User: A phenylalanine sits in a loop between the helices of my target site, on the cathepsin propeptide inhibitor domain-containing protein of Leptidea sinapis. I want to understand what a minibinder needs there.

Target: MATGRSLSEKPHYKLEDAPQLFEKFIKDYDRKYANDEDRKIHYDAFVRSLEKINKANASNTATFDINKFADYTPEESKHLFGLSKRT

Starting binder: SLGGRPTLRLRLKVPVKSKAEAQRALNRMLRLLAVLADRFPGVNIEVEFRIIVDDEEGEEELTYRFLVENSPNGRDVLFSENDGEITVFKLPRQ

The two are predicted to dock like this:
């Protein structure tokens, strides 16, 4: 990877845009939430993902961006990794 | 299993002498994930990557976990740092 010389389209997300970005994310990944509280929990996780994406893009050569895991809470994520312990 | 796909699992431990070296090792690991995803289509990749930093202030262990969902529609990565902090990204295809 070029040392920061790629004209990559590394995203940078303004957090003021988070509500609109979340609405797009919900449509793109067909998310269904059980109720308003569940939706809020996942929105907060999504905002944290945007913050981490911005930070990671500033310090790494890889390009970080929103994906299907962007609304995962820490607990949901731990469950995915925990599957390797069972087998 | 994620998506019912087979999973390639790797555990790596890398000693380094500085935090700058740790960052370079992490960047190399990110590049390796892209290579593995290209070489093993349809195979998910799970990596536990431990970096042991032994510098003037002592010894510190950094633990990173990567989960790559490697599907025809994309390569979605879940990246966990110490304490379960989560970062997400897509691996480039091209």
């Amino acid at each position: 990877m070029a040392t920061g010389r790629s004209l990559s389209e590394k995203p940078h997300y303004k957090l003021e845009d988070a509500p609109q970005l979340f609405e797009k994310f919900i449509k793109d990944y067909d998310r269904k939430y059980a109720n308003d509280e569940d939706r809020k929990i996942h929105y907060d996780a999504f905002v944290r993902s945007l913050e981490k994406i911005n930070k990671a893009n500033a310090s790494n050569t890889a390009t970080f961006d929103i994906n299907k895991f962007a609304d995962y809470t820490p607990e949901e994520s731990k469950h995915l990794f925990g599957l390797s312990k069972r087998t | 299993s994620l998506g019912g796909r087979p999973t390639l699992r790797l555990r790596l431990k890398v000693p380094v002498k500085s935090k700058a070296e740790a960052q370079r090792a992490l960047n190399r690991m990110l590049r390796l994930l892209a290579v593995l995803a290209d070489r093993f289509p349809g195979v998910n990749i799970e990596v536990e990557f431990r970096i042991i930093v032994d510098d003037e202030e002592g010894e510190e262990e950094l633990t990173y976990r990567f989960l790559v969902e490697n599907s025809p529609n994309g390569r979605d990565v879940l990246f966990s740092e110490n304490d379960g902090e989560i970062t997400v990204f897509k691996l480039p295809r091209q």

Expert: That residue is target F64. The binder lays strands along its loop and against the neighbouring helices, while a binder helix meets target N60 to A62. All structures and binding effects here are computed predictions, not laboratory measurements. Each round mutates the best binder so far, called the reference, and is judged against it.

User: With E69D and I86Y, is predicted binding tightened or loosened?

Expert: Greatly tightened, the predictions say. Binder I86 touches only target S77, whereas tyrosine also reaches P74 and F81, plausibly covering more nonpolar surface. Binder D69 keeps the salt bridge to target K68 and shifts its packing to target F69. Neither mutation can be credited alone, and both enter the reference.

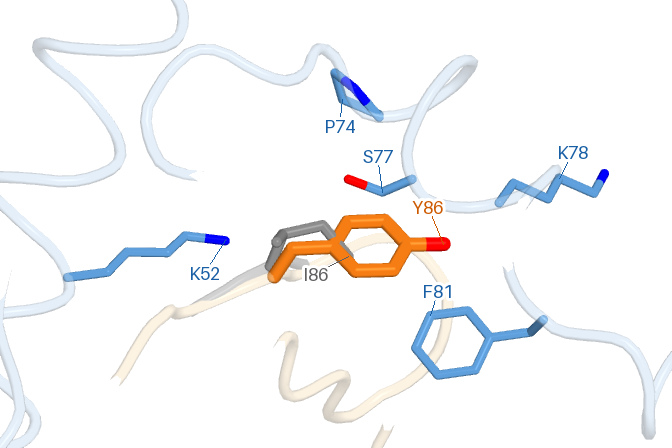
I86Y beside target K52, P74, S77, K78 and F81, with the old side chain gray, the new one orange and target residues blue. The close-ups each come from a single predicted structure, whose polar contacts are dashed; the text follows the consensus of the predictions, so the two can differ.

User: Label F89Y as gain, loss or neutral for predicted binding.

Expert: Neutral, as computed, so the reference stands. Either ring rests on target F64, and the backbone hydrogen bond to target N67 persists. The added hydroxyl finds no partner on the target.

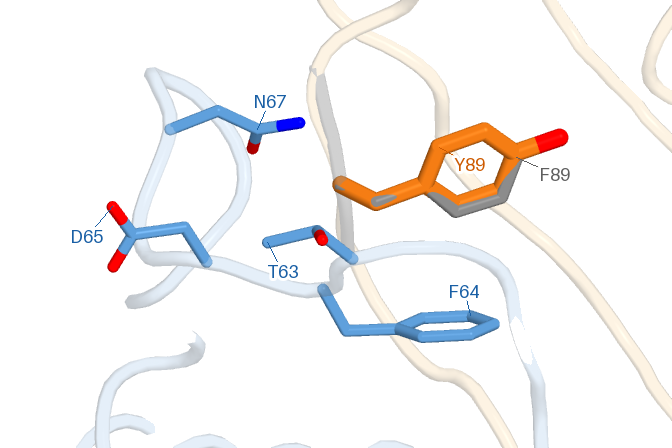
F89Y with target T63, F64, D65 and N67.

User: Is E46Y an upgrade?

Expert: No, a predicted downgrade, and it is dropped. Binder E46 lies against target F81, G82 and L83, hydrogen bonding to the backbone of the latter two. Tyrosine keeps only the F81 contact, and binder R9 and R11 lose target L83. The carboxylate probably holds this stretch in place.

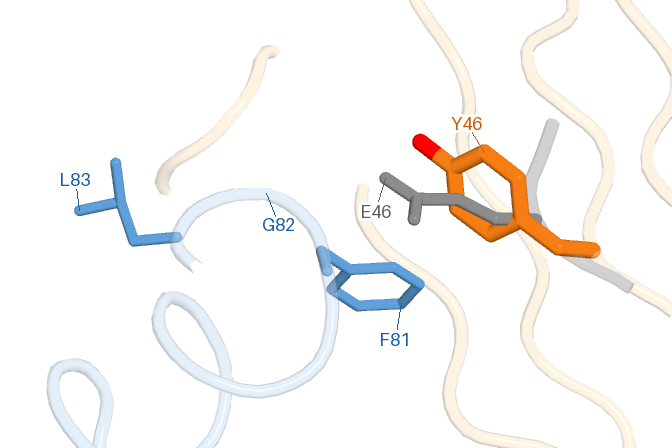
E46Y with target F81, G82 and L83.

User: Could you check whether L10V with L26K gives the target a stronger predicted partner?

Expert: No, an equivalent one is expected, so neither is kept. Binder position 10 only grazes target L83 with either side chain, and binder L26 gives up a marginal contact with target N60. There seems little at stake in either place.

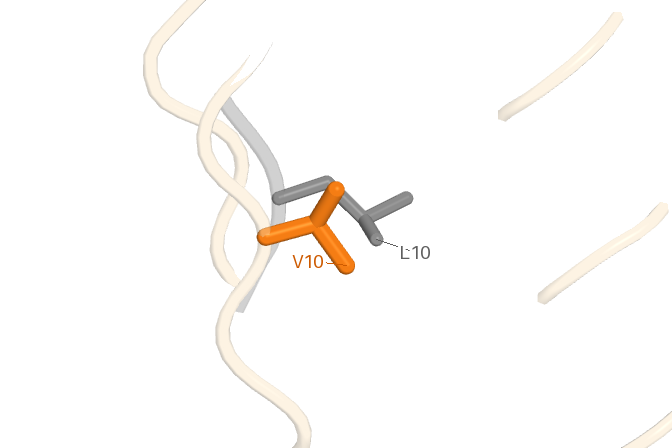
L10V, with no target residue near enough to draw.

User: Would Y86L with T87Y make a stronger or weaker candidate?

Expert: Neither; it is modelled as equivalent, and the reference holds. Binder L86 gives up target F81 and picks up T73, while binder Y87 adds target A56 to the K52 and F64 that threonine touches. A loss may offset a gain, or both may matter little.

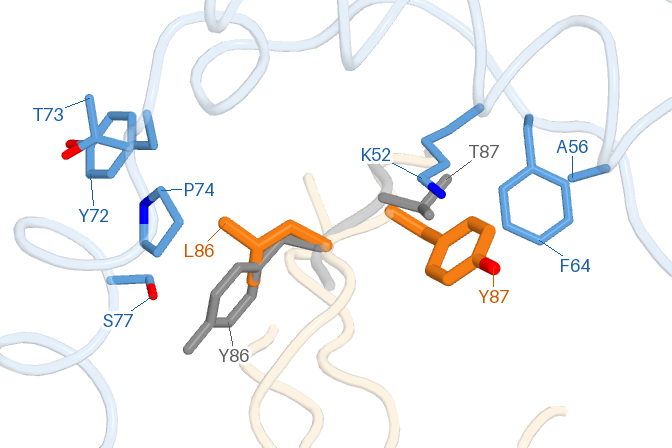
Y86L and T87Y with target K52, A56, F64, Y72, T73, P74 and S77.

User: Suppose L67A and F79Y are introduced. What happens?

Expert: Binding is predicted to weaken sharply, so both are discarded. Binder L67 spans target L80 and F81, but alanine reaches only F81. Binder position 79 still meets target F64, while binder R11 and E46 lose packing along target F81 to L83. Reduced hydrophobic cover or a poorly accommodated hydroxyl could be responsible.

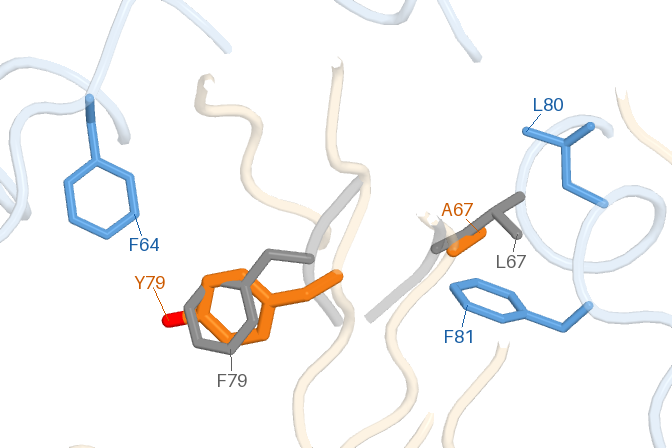
L67A and F79Y with target F64, L80 and F81.

User: Does F79M tighten or loosen the modelled binding?

Expert: It tightens it, by prediction, and joins the reference. Both side chains lie against target F64, so the contacts do not explain the gain. Flexible methionine may fit around that ring more easily than another rigid ring does.

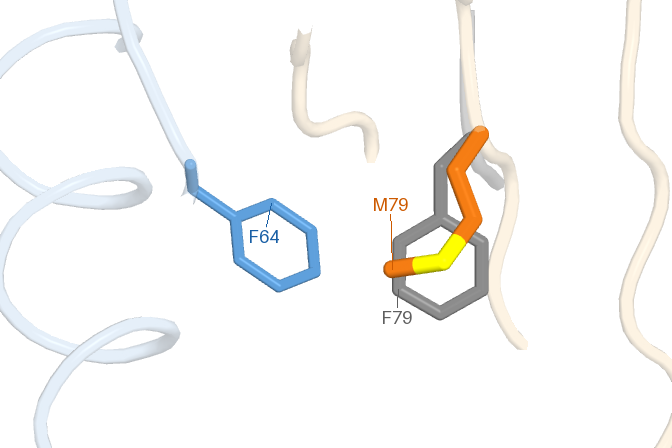
F79M with target F64.

User: Is D76R with V77L a gain, a loss or neutral?

Expert: A large predicted loss, and neither is retained. In the reference, binder D76 nestles against target N67, K68 and F69, and the backbone of binder V77 bonds to N67. The variant cannot be placed reliably, so its contacts are unknown. Repulsion between arginine and target K68 is plausible, though V77L may contribute.

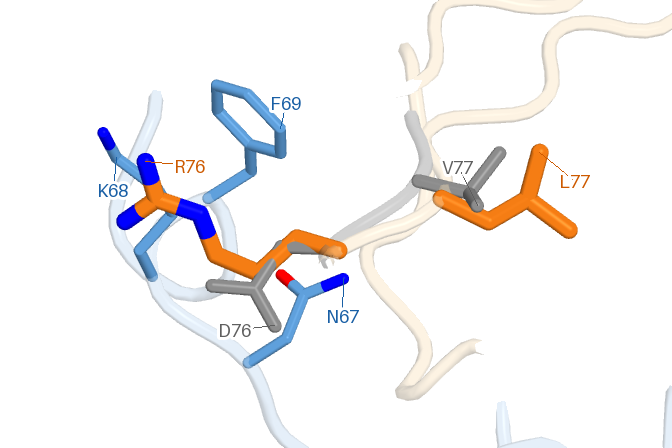
D76R and V77L laid onto the reference pose, with target N67, K68 and F69.

User: Does S80A count as an upgrade?

Expert: No, more of a sidegrade in the predictions, so serine stays. Both residues touch target F81, suggesting that the hydroxyl adds little to this nonpolar contact.

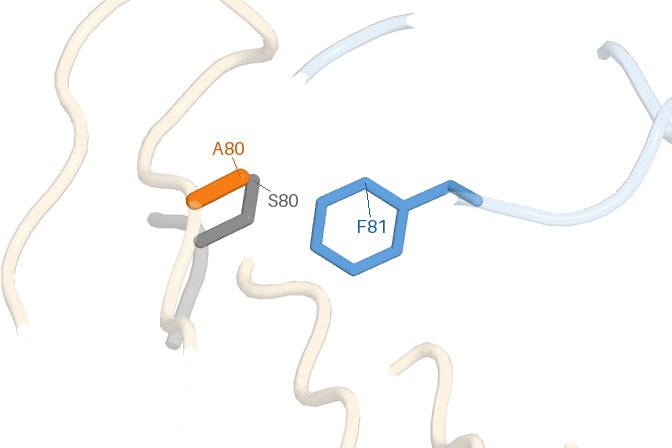
S80A with target F81.

User: Do V77I and V88H give the target a stronger predicted partner than the reference?

Expert: No, a weaker one is expected, and both are left behind. Binder I77 preserves the backbone bond to target N67. Binder V88 sits among target I53, N67 and F69; histidine touches more residues and adds hydrogen bonds to target S49, N67 and the D65 backbone. Those bonds may not repay the cost of burying a larger polar group, although this round cannot separate the mutations.

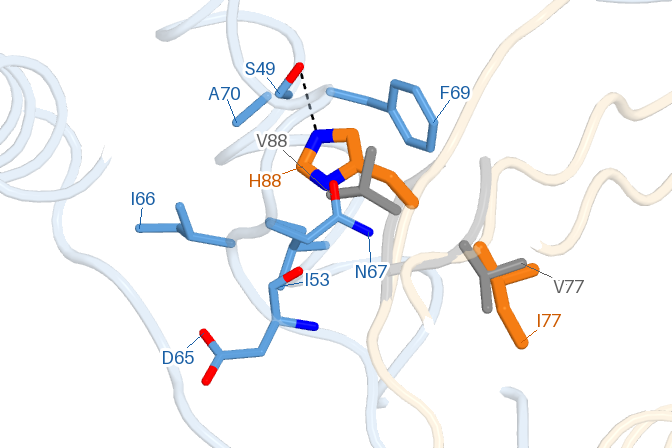
V88H and V77I with target S49, I53, D65, I66, N67, F69 and A70.

User: Would D83E be a stronger or weaker candidate?

Expert: Neither, as modelled, and the reference is unchanged. This binder loop position makes no lasting contact with the target in either form, and its charge is the same.

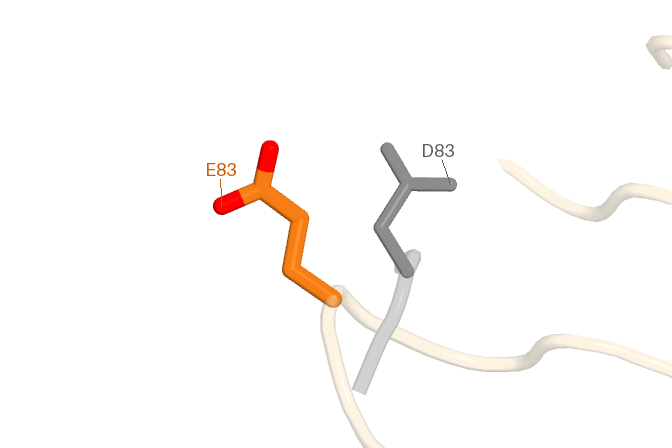
D83E, with no target residue near enough to draw.

User: Suppose the binder carries F89L. What follows?

Expert: Binding is expected to improve, and leucine goes into the reference. Packing against target F64 and the backbone bond to target N67 both remain, so the contacts offer no clear reason. A smaller aliphatic group may settle more comfortably against the ring.

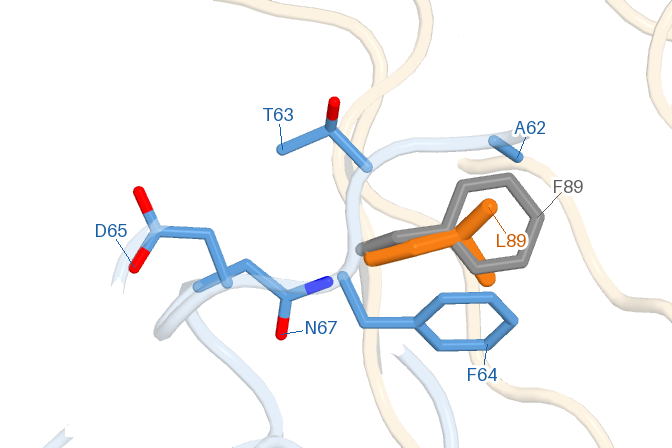
F89L with target A62, T63, F64, D65 and N67.

User: With L89V, is predicted binding tightened or loosened?

Expert: Loosened, as computed, so leucine stays. Valine keeps the contacts with target F64 and N67. Elsewhere some hydrogen bonds appear, but binder V88 loses its backbone pairing with target D65 and its contact with A70, and binder L78 loses target L80. Valine, shorter and branched nearer the backbone, may shift how the strand sits.

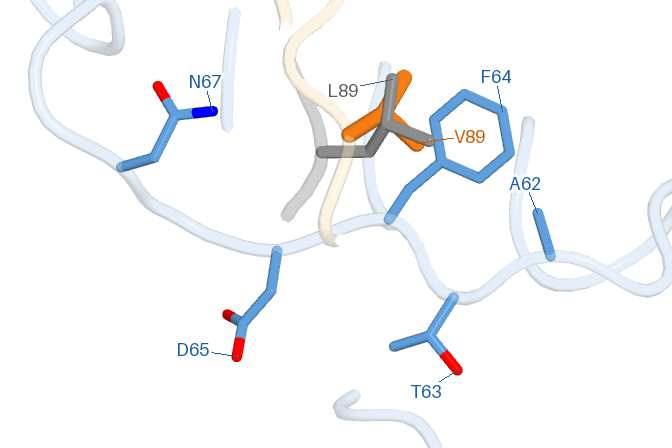
L89V with target A62, T63, F64, D65 and N67.

User: Label L67F with L89Y as gain, loss or neutral.

Expert: A large loss is predicted, so neither carries forward. Binder F67 adds target F69 to L80 and F81, and binder Y89 adds target A62 to F64. Despite touching more, the rings may crowd the interface. Earlier rounds suggest tyrosine trails leucine at binder position 89, so L67F cannot take all the blame.

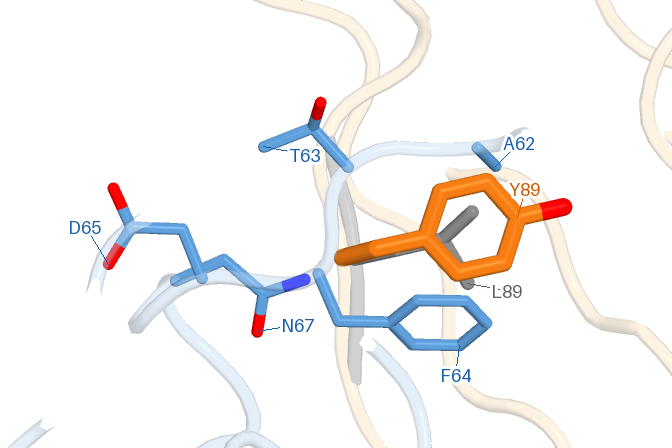
L89Y with target A62, T63, F64, D65 and N67.

User: Is L30Y with T87Y an upgrade?

Expert: Yes, a predicted upgrade, and the pair joins the reference. On the binder helix, Y30 keeps leucine's contacts with target A62 and F64, and adds packing and a hydrogen bond to target N60. Binder Y87 again extends to target A56. Tyrosine's ring and hydroxyl may suit this partly polar surface, but neither mutation appears alone, so the credit stays with the pair.

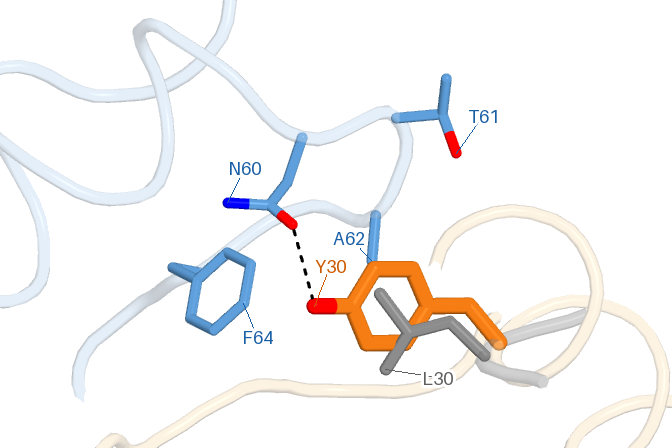
L30Y with target N60, T61, A62 and F64.

User: Could you check whether N27Q with Y86F makes a stronger predicted partner?

Expert: No, an equivalent one by prediction, so the reference remains. Binder Q27 retains the hydrogen bonds to target T61 and gains one to target N60, while binder Q23 loses its own to N60, perhaps an even trade. Binder F86 reproduces tyrosine's contacts, suggesting that the ring matters more than the hydroxyl.

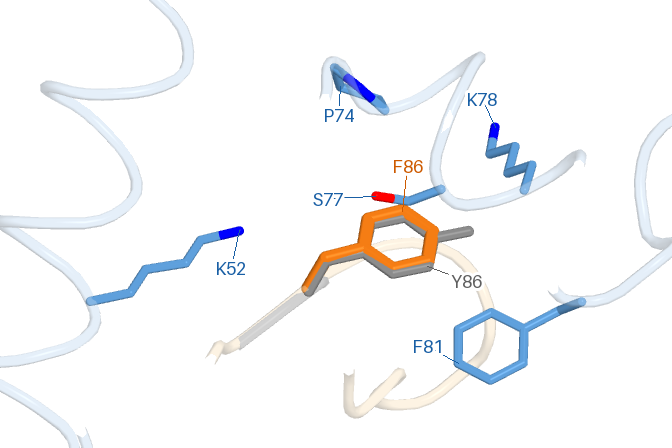
Y86F with target K52, P74, S77, K78 and F81.

User: Which design ranks best overall?

Expert: The one carrying L30Y, E69D, F79M, I86Y, T87Y and F89L. It is predicted to bind far better than the start, with a confidently modelled interface.

Its sequence: SLGGRPTLRLRLKVPVKSKAEAQRALNRMYRLLAVLADRFPGVNIEVEFRIIVDDEEGEEELTYRFLVDNSPNGRDVLMSENDGEYYVLKLPRQ

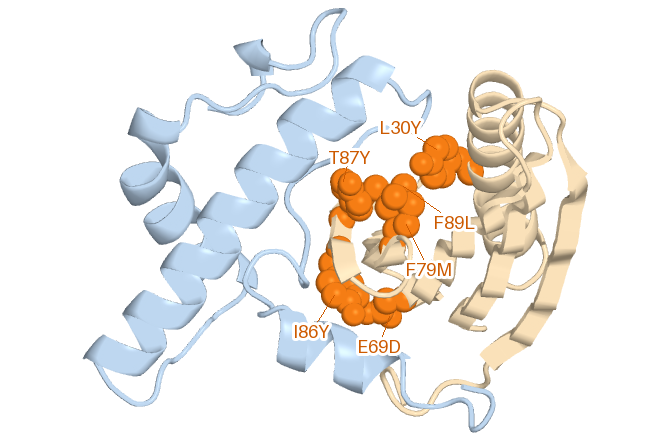
The whole final complex, with the target pale blue, the binder pale orange and side chains that differ from the start as orange spheres.

User: What does this target want from a binder?

Expert: The predictions favor surrounding target F64 with well-fitted hydrophobic groups. Methionine at binder position 79 and leucine at 89 each beat phenylalanine alone, and tyrosines at 30 and 87 help as a pair. Around target F81, the favored design places binder L67, L78 and an aromatic ring at 86, though that ring is never tested in isolation.

Polar contacts frame these patches. The binder backbone at 77 and 88 to 90 bonds to the target loop, and binder Q23 and N27 bond to target S59 to T61. Acidic binder residues face target lysines, with D69 and D76 at K68, and E85 at K52.

The predictions disfavor tyrosine in place of binder E46 and valine at 89. On the less certain evidence of paired mutations, they also argue against alanine or phenylalanine at binder position 67, arginine at 76, and histidine in place of the small nonpolar V88. Extra contacts appear to help only when size and polarity suit the site.